The target is the host attachment protein of a Bdellovibrionales bacterium: MLEKLTWVVVADESQAKVFSYLHLHKGLDFKTCLAFPEGQDKIHEFTTERPTRKNYTQTHKHTSAGEVDVEHQLSQQFAKEVAEYLDQARTAKKFEELVIIAPPKFLGDLRAKLSTGTAKVVKATINKELTHAPTEEVMKQVEAL

The starting design is a 76-residue minibinder: MTDEERVILLVKRQIPESPQDLTMEDLELTSITLPDPEQGYYILRFKARNGTVFRGEYIGGRLLIEKLTPEEAAAQ

Modelled complex:
Amino acid sequence: MLEKLTWVVVADESQAKVFSYLHLHKGLDFKTCLAFPEGQDKIHEFTTERPTRKNYTQTHKHTSAGEVDVEHQLSQQFAKEVAEYLDQARTAKKFEELVIIAPPKFLGDLRAKLSTGTAKVVKATINKELTHAPTEEVMKQVEAL
Amino acid sequence: MTDEERVILLVKRQIPESPQDLTMEDLELTSITLPDPEQGYYILRFKARNGTVFRGEYIGGRLLIEKLTPEEAAAQ
């Protein structure tokens, strides 16, 4: 009855940091990070050359014309993975309300992948790229809602 | 450097600093396991100075990092 369990997700196309909102201390408690670091760092090619367990195709190929399409596909796949994580956590009753902070394009991709149940509990969204911001800045944004 | 060392640094980099958590000051790697060496699959545990345990899972360029509850940390 008092306060709902609130999670705050700060995300972009390469990472999603998940916090619970600590109402008594007005702070954020880190829970989980999902990351796909190669989506932002094009210099470290050797990290993307290893095959994944789910995909045995080599994902690191030299295609000068296709690089933008690959980045879009990886961003859509990451958005789907984040949405699935959130739906599993919601179904397990880990949160009752959700705040999403993400740059506009990724926010749109993520919202399109949310289940109906998860979409219904999105309390607020903030169109900002804050994945590299200190936790205190994220907290200020949440409290200004 | 080695793939193992790189994965350790990637996991540490993704754990956010927080005044409430204090976990970012002195993370100690307490275990590293390769359940599937051919897939580059790593499971890591870090322990912060205040006793908080984090579990990292890395495969195929993807990371999952979790802050463990005390019960979860004690289960292993």

The site centers on a target strand running from D29 to A35. The binder's fourth strand lies alongside it, with L63, I65 and K67 making backbone hydrogen bonds to the target's A35, C33 and K31. Around this pairing, binder side chains meet the target's F30, L34, F36 and P37, and the acidic D29 and E81.

All structures and binding effects here are computed predictions, not measurements. Each mutant carries one swap in the binder and is compared with the parent, the best design up to that point.

## Mutant 1: position 39

Suppose we swap Q to N at position 39. What happens to binding?

Result: Predicted binding stays put. This binder loop residue has no lasting contact with the target in either form, so shortening it changes little. The starting design remains the parent.

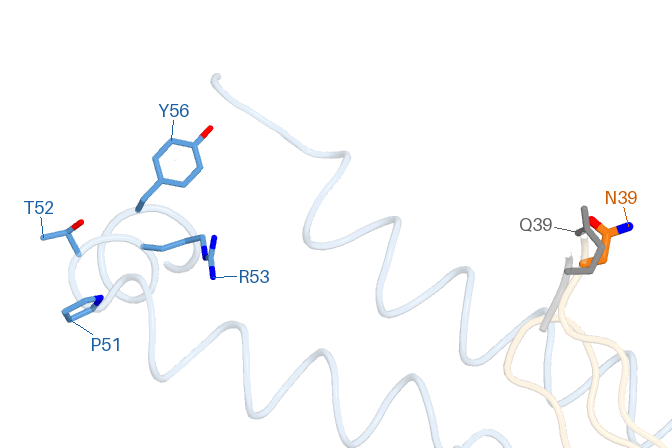
Q to N at position 39, with the old side chain in gray, the new one in orange, and the target's P51, T52, R53 and Y56 in blue. Each close-up shows one of several predicted models, with close polar atoms joined by dashes; a bond that most other predictions lack is treated as absent in the text.

## Mutant 2: position 67

Would a mutant with K to Y at position 67 bind more weakly than the parent, or more strongly?

Result: More weakly, the prediction says. On the binder's fourth strand, K67 forms a salt bridge with the target's D29. Tyrosine keeps the packing against target F30 and the backbone bond to K31, but has no positive charge to offer D29, which is the likely cost.

The binder also shifts. Its P16 leaves F30, while its E17, P19 and L64 pick up the target's K17, T135 and T32, apparently without making up the loss. K67 stays.

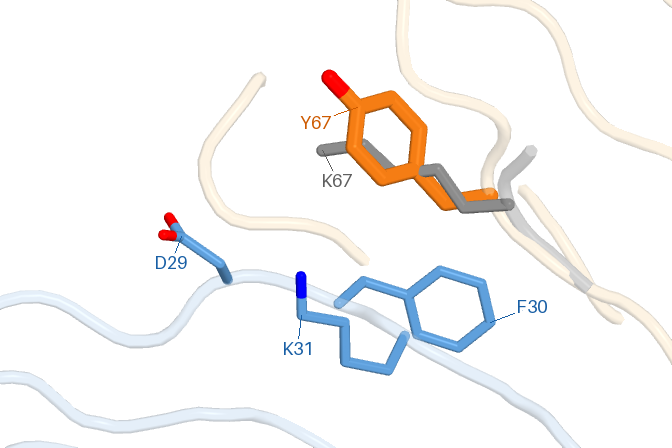
K to Y at position 67, with the target's D29, F30 and K31.

## Mutant 3: position 21

What does D to P at position 21 do to the interaction?

Result: Nothing notable; the modelled interaction holds. D21, in a binder loop, only grazes the target's F30, and proline makes no regular contact. A salt bridge appears between binder E17 and target K17 without a clear benefit, and the parent is unchanged.

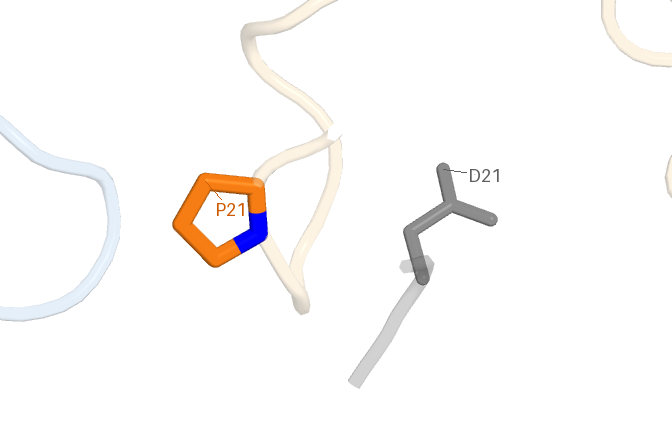
D to P at position 21, with the old binder overlaid on the new pose and no target residue close enough to draw.

## Mutant 4: position 62

Would R to Q at position 62 make the binder hold the target any differently?

Result: No, predicted binding is essentially the same. R62, on the fourth strand, rests against the target's F36 and E81 and forms a salt bridge with the latter. Glutamine still lies against F36 and hydrogen-bonds to E81, so a neutral polar partner seems enough here. The parent keeps R62.

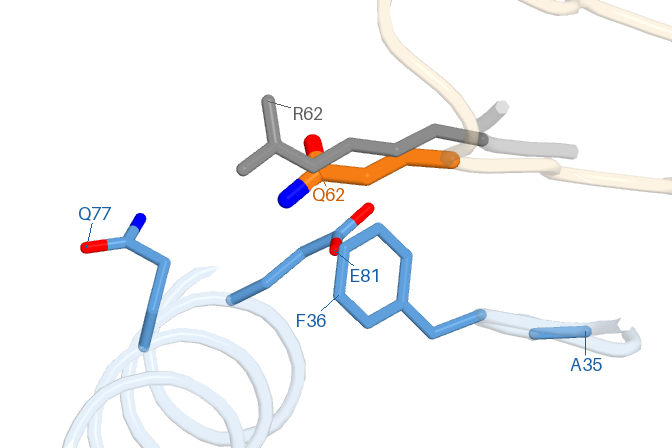
R to Q at position 62, with the target's A35, F36, Q77 and E81.

## Mutant 5: position 52

Does T to D at position 52 improve binding, or is it a liability?

Result: Neither; it is predicted to be neutral. On the binder's third strand, neither residue engages the target, so the added charge has no partner there. The swap is not kept.

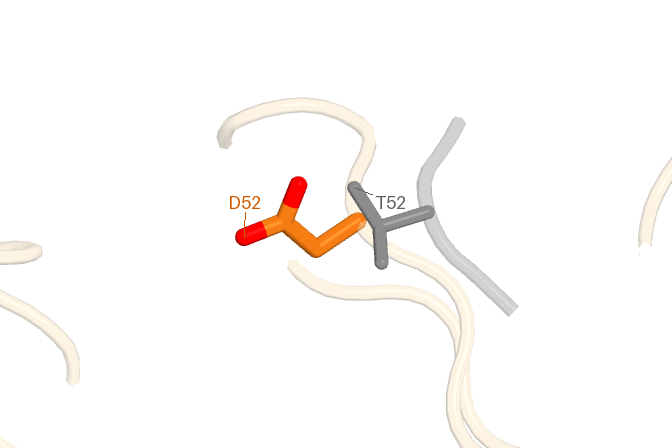
T to D at position 52, with no target residue close enough to draw.

## Mutant 6: position 61

Say we introduce G to A at position 61. How does binding respond?

Result: Computed binding holds steady. G61, in the loop before the fourth strand, brushes the target from A35 to E38. Alanine's methyl group settles against F36, but that seems too small an addition to matter. G61 stays.

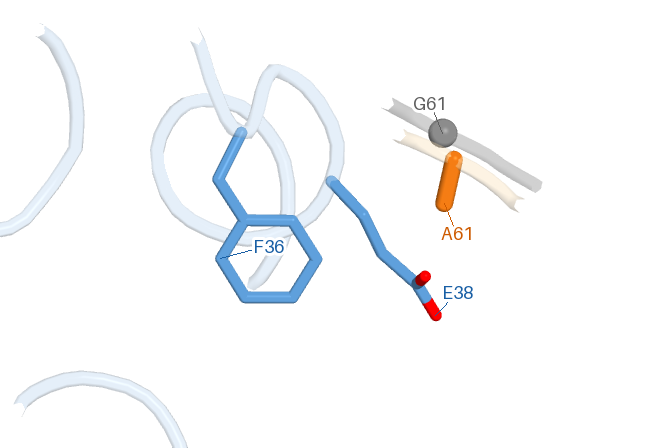
G to A at position 61, with the target's F36 and E38.

## Mutant 7: position 19

Would P to I at position 19 give a weaker binder than the parent, or a stronger one?

Result: Stronger, by prediction. P19 sits in the loop after the binder's first helix, with no consistent target contact. Isoleucine packs against the target's F30, and a branched hydrophobic side chain suits that aromatic ring.

The pose moves too: binder S18 comes onto F30 as P16 leaves it, and the backbone of binder E17 hydrogen-bonds to target K17. The gain may come from both the isoleucine and this rearrangement. This mutant becomes the parent.

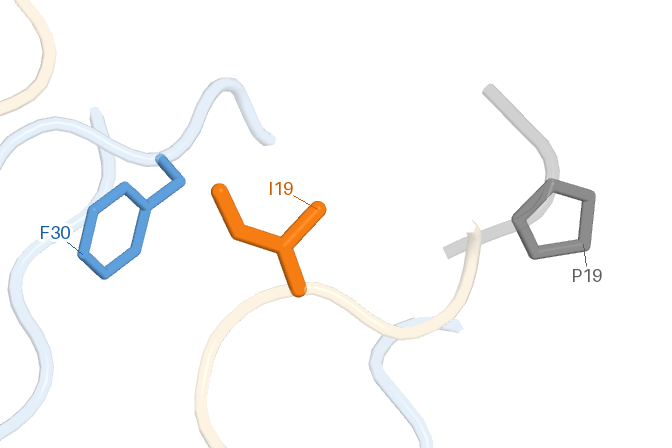
P to I at position 19, with the target's F30 and the old binder overlaid on the new pose.

## Mutant 8: position 35

How does P to A at position 35 affect the interaction?

Result: It tightens the modelled interaction. The contacts don't explain why, since neither residue at this spot on the binder's first strand holds on to the target. Proline lacks a backbone NH and often fits strands poorly, so alanine may help the binder's own fold. The swap joins I19 in the new parent.

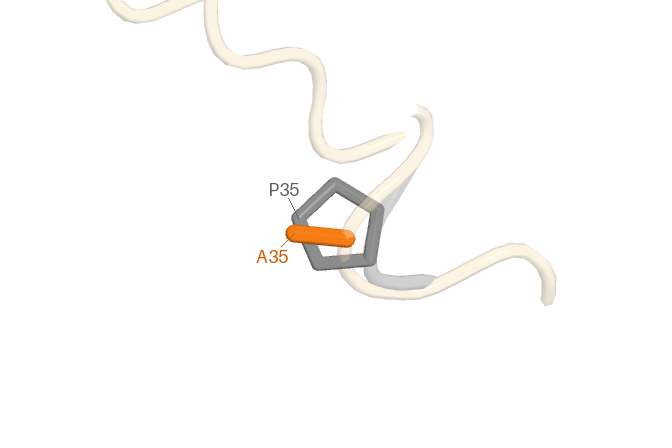
P to A at position 35, with no target residue close enough to draw.

## Mutant 9: position 39

With Q to L at position 39, would binding differ from the parent's?

Result: No, it is expected to be about the same. Like glutamine and asparagine, leucine finds no stable contact with the target from this loop. Q39 stays.

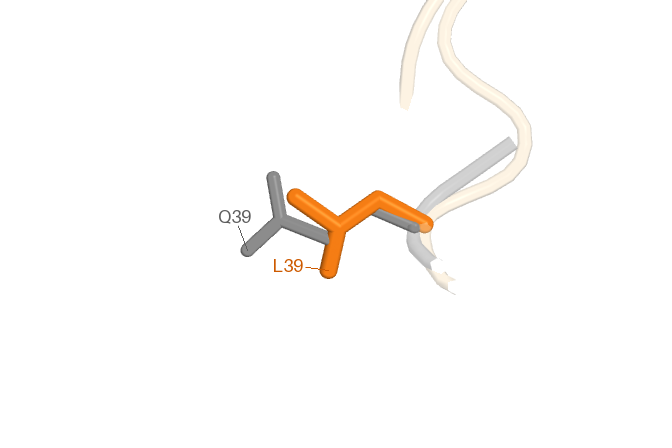
Q to L at position 39, with no target residue close enough to draw.

## Mutant 10: position 3

Is D to E at position 3 a help or a liability?

Result: Neither, according to the prediction. The swap preserves the charge near the start of the first helix, where neither side chain engages the target. The parent is unchanged.

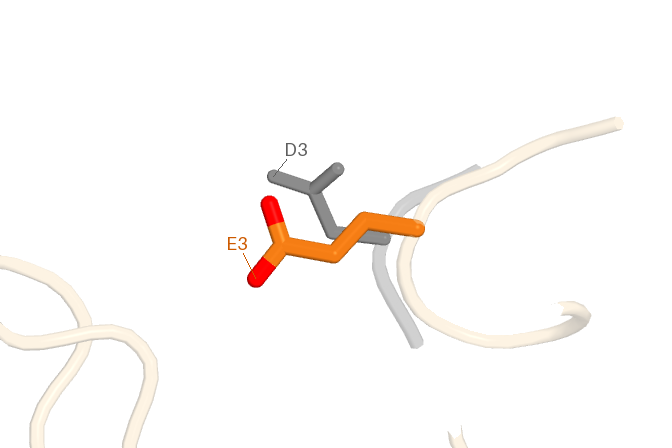
D to E at position 3, with no target residue close enough to draw.

## Mutant 11: position 20

Suppose we swap Q to R at position 20. What happens to binding?

Result: Predicted binding stays where it is. The binder's loop residue Q20 skims the target's P134 and T135. Arginine hydrogen-bonds to the backbone of target H132 but brings its positive charge near target K17, and the effects may cancel. Elsewhere, binder K67 gains a bond to the F30 backbone and binder L64 leaves T32. Q20 stays.

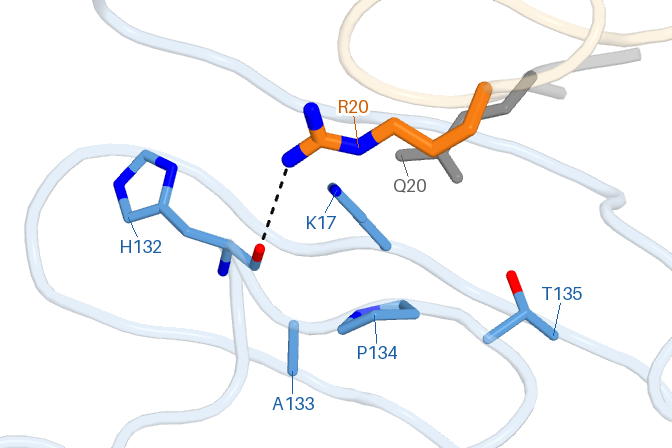
Q to R at position 20, with the target's K17, H132, A133, P134 and T135.

## Mutant 12: position 14

Would the mutant with Q to R at position 14 bind more weakly or more strongly?

Result: More weakly, as modelled. From the binder's first helix, Q14 hydrogen-bonds to the target's Q15 and nestles against C33 and A35. Arginine keeps the hydrogen bond but loses the packing, probably because a longer, charged side chain fits poorly over these small residues. Binder L64 also leaves target T32, though that happens in the previous mutant without harm. The parent keeps Q14.

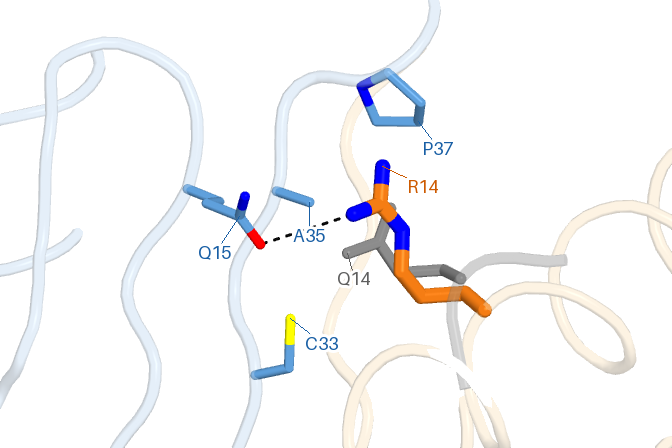
Q to R at position 14, with the target's Q15, C33, A35 and P37.

## Mutant 13: position 17

What does E to D at position 17 do to the interaction?

Result: Nothing of note in the prediction. This first-helix residue bonds to the target's K17 through its backbone, which aspartate does equally well. Binder L64 again loses touch with target T32. The swap is not kept.

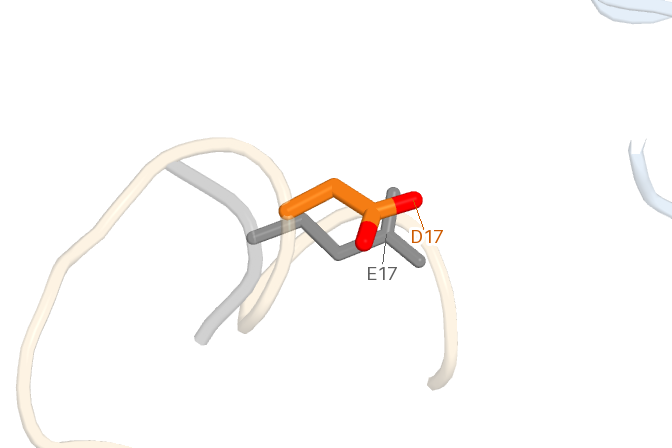
E to D at position 17, with no target residue close enough to draw.

## Mutant 14: position 64

Would L to K at position 64 change how well the binder holds on?

Result: No, computed binding is much the same. L64, on the fourth strand, lies against the target's T32 and L34. Lysine keeps those contacts and reaches Y85, its long hydrocarbon stem presumably standing in for leucine. L64 stays.

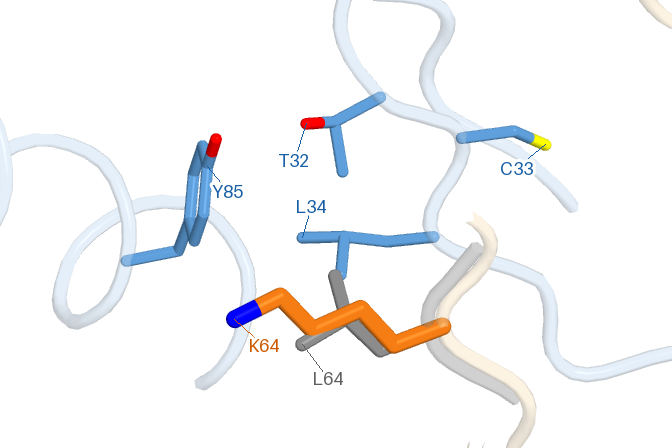
L to K at position 64, with the target's T32, C33, L34 and Y85.

## Mutant 15: position 16

Does P to A at position 16 improve binding, or is it a liability?

Result: It improves predicted binding. In this parent, P16 has no persistent target contact, and alanine makes none either. Elsewhere, binder F54 comes back onto the target's F30, while binder L64 leaves T32. Alanine generally suits a helix better than proline, and may let this end of the first helix settle in a way that helps the packing around F30. This mutant becomes the parent.

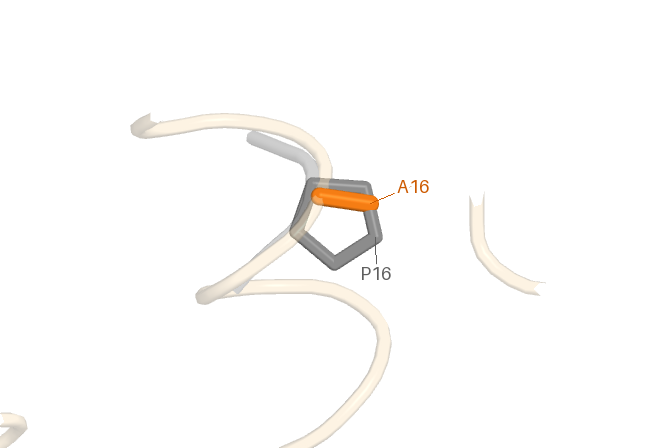
P to A at position 16, with no target residue close enough to draw.

## Mutant 16: position 10

Say we introduce L to R at position 10. How does binding respond?

Result: Predicted binding stays level. L10, on the first helix, is only just in touch with the target's E38. Arginine packs against E38 and forms a salt bridge with it, while binder Q20 gains a hydrogen bond to target E136. However, binder L63 loses its packing on target A35, which may offset the gains. L10 stays.

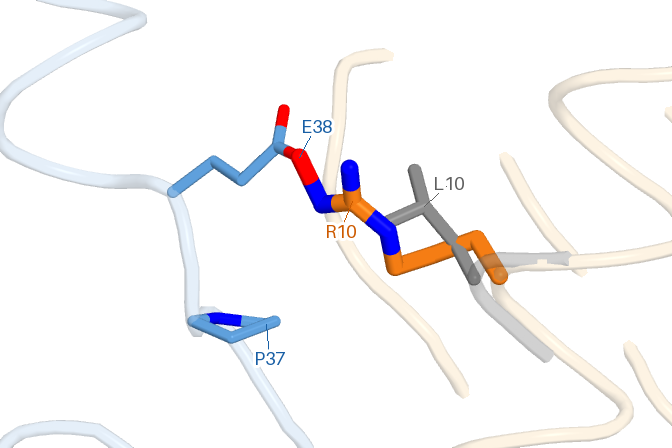
L to R at position 10, with the target's P37 and E38.

## Mutant 17: position 17

Now that the parent carries A16, would E to D at position 17 make it bind more weakly or more strongly?

Result: Probably neither; the two are predicted to be roughly equal. The backbone bond to target K17 again survives the shorter side chain. E17 stays.

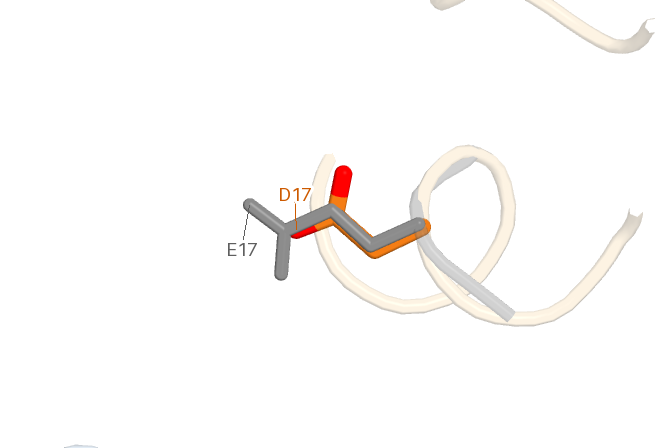
E to D at position 17, with no target residue close enough to draw.

## What this target wants

The best design overall is mutant 15, which carries P to I at position 19, P to A at position 35 and P to A at position 16. It is predicted to bind far better than the starting design, with a confidently modelled interface.

Its sequence is: MTDEERVILLVKRQIAESIQDLTMEDLELTSITLADPEQGYYILRFKARNGTVFRGEYIGGRLLIEKLTPEEAAAQ

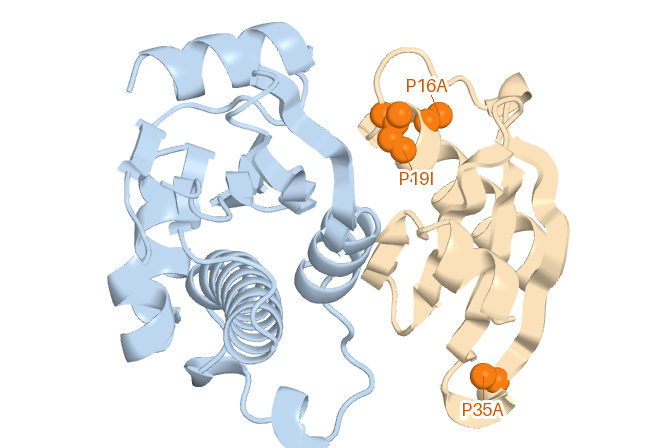
The whole final complex, with the target in pale blue, the binder in pale orange, and the side chains that differ from the start as orange spheres.

The predictions favor a binder that pairs a strand with the target's K31, C33 and A35, here through the backbones of K67, I65 and L63, and that covers the target's F30. Binder S18, I19, F54 and K67 all gather on that ring, and hydrophobic isoleucine does better than proline at position 19. At the edges, binder Q20 hydrogen-bonds to target T135 and binder Y58 to target E38, though no swap establishes their worth.

They also favor a positive side chain at binder position 67, facing D29, and a glutamine at 14 that can both bond to Q15 and pack on C33 and A35. Other binder positions are more forgiving: 62 takes arginine or glutamine opposite E81, 64 takes leucine or lysine against L34, and 17 takes either acid.

The things to avoid, by these predictions, are tyrosine at 67, arginine at 14, and proline at 16, 19 and 35, even where it makes no contact with the target. An extra contact is no guarantee of progress either: those added at positions 10, 20, 61 and 64 leave predicted binding about where it is.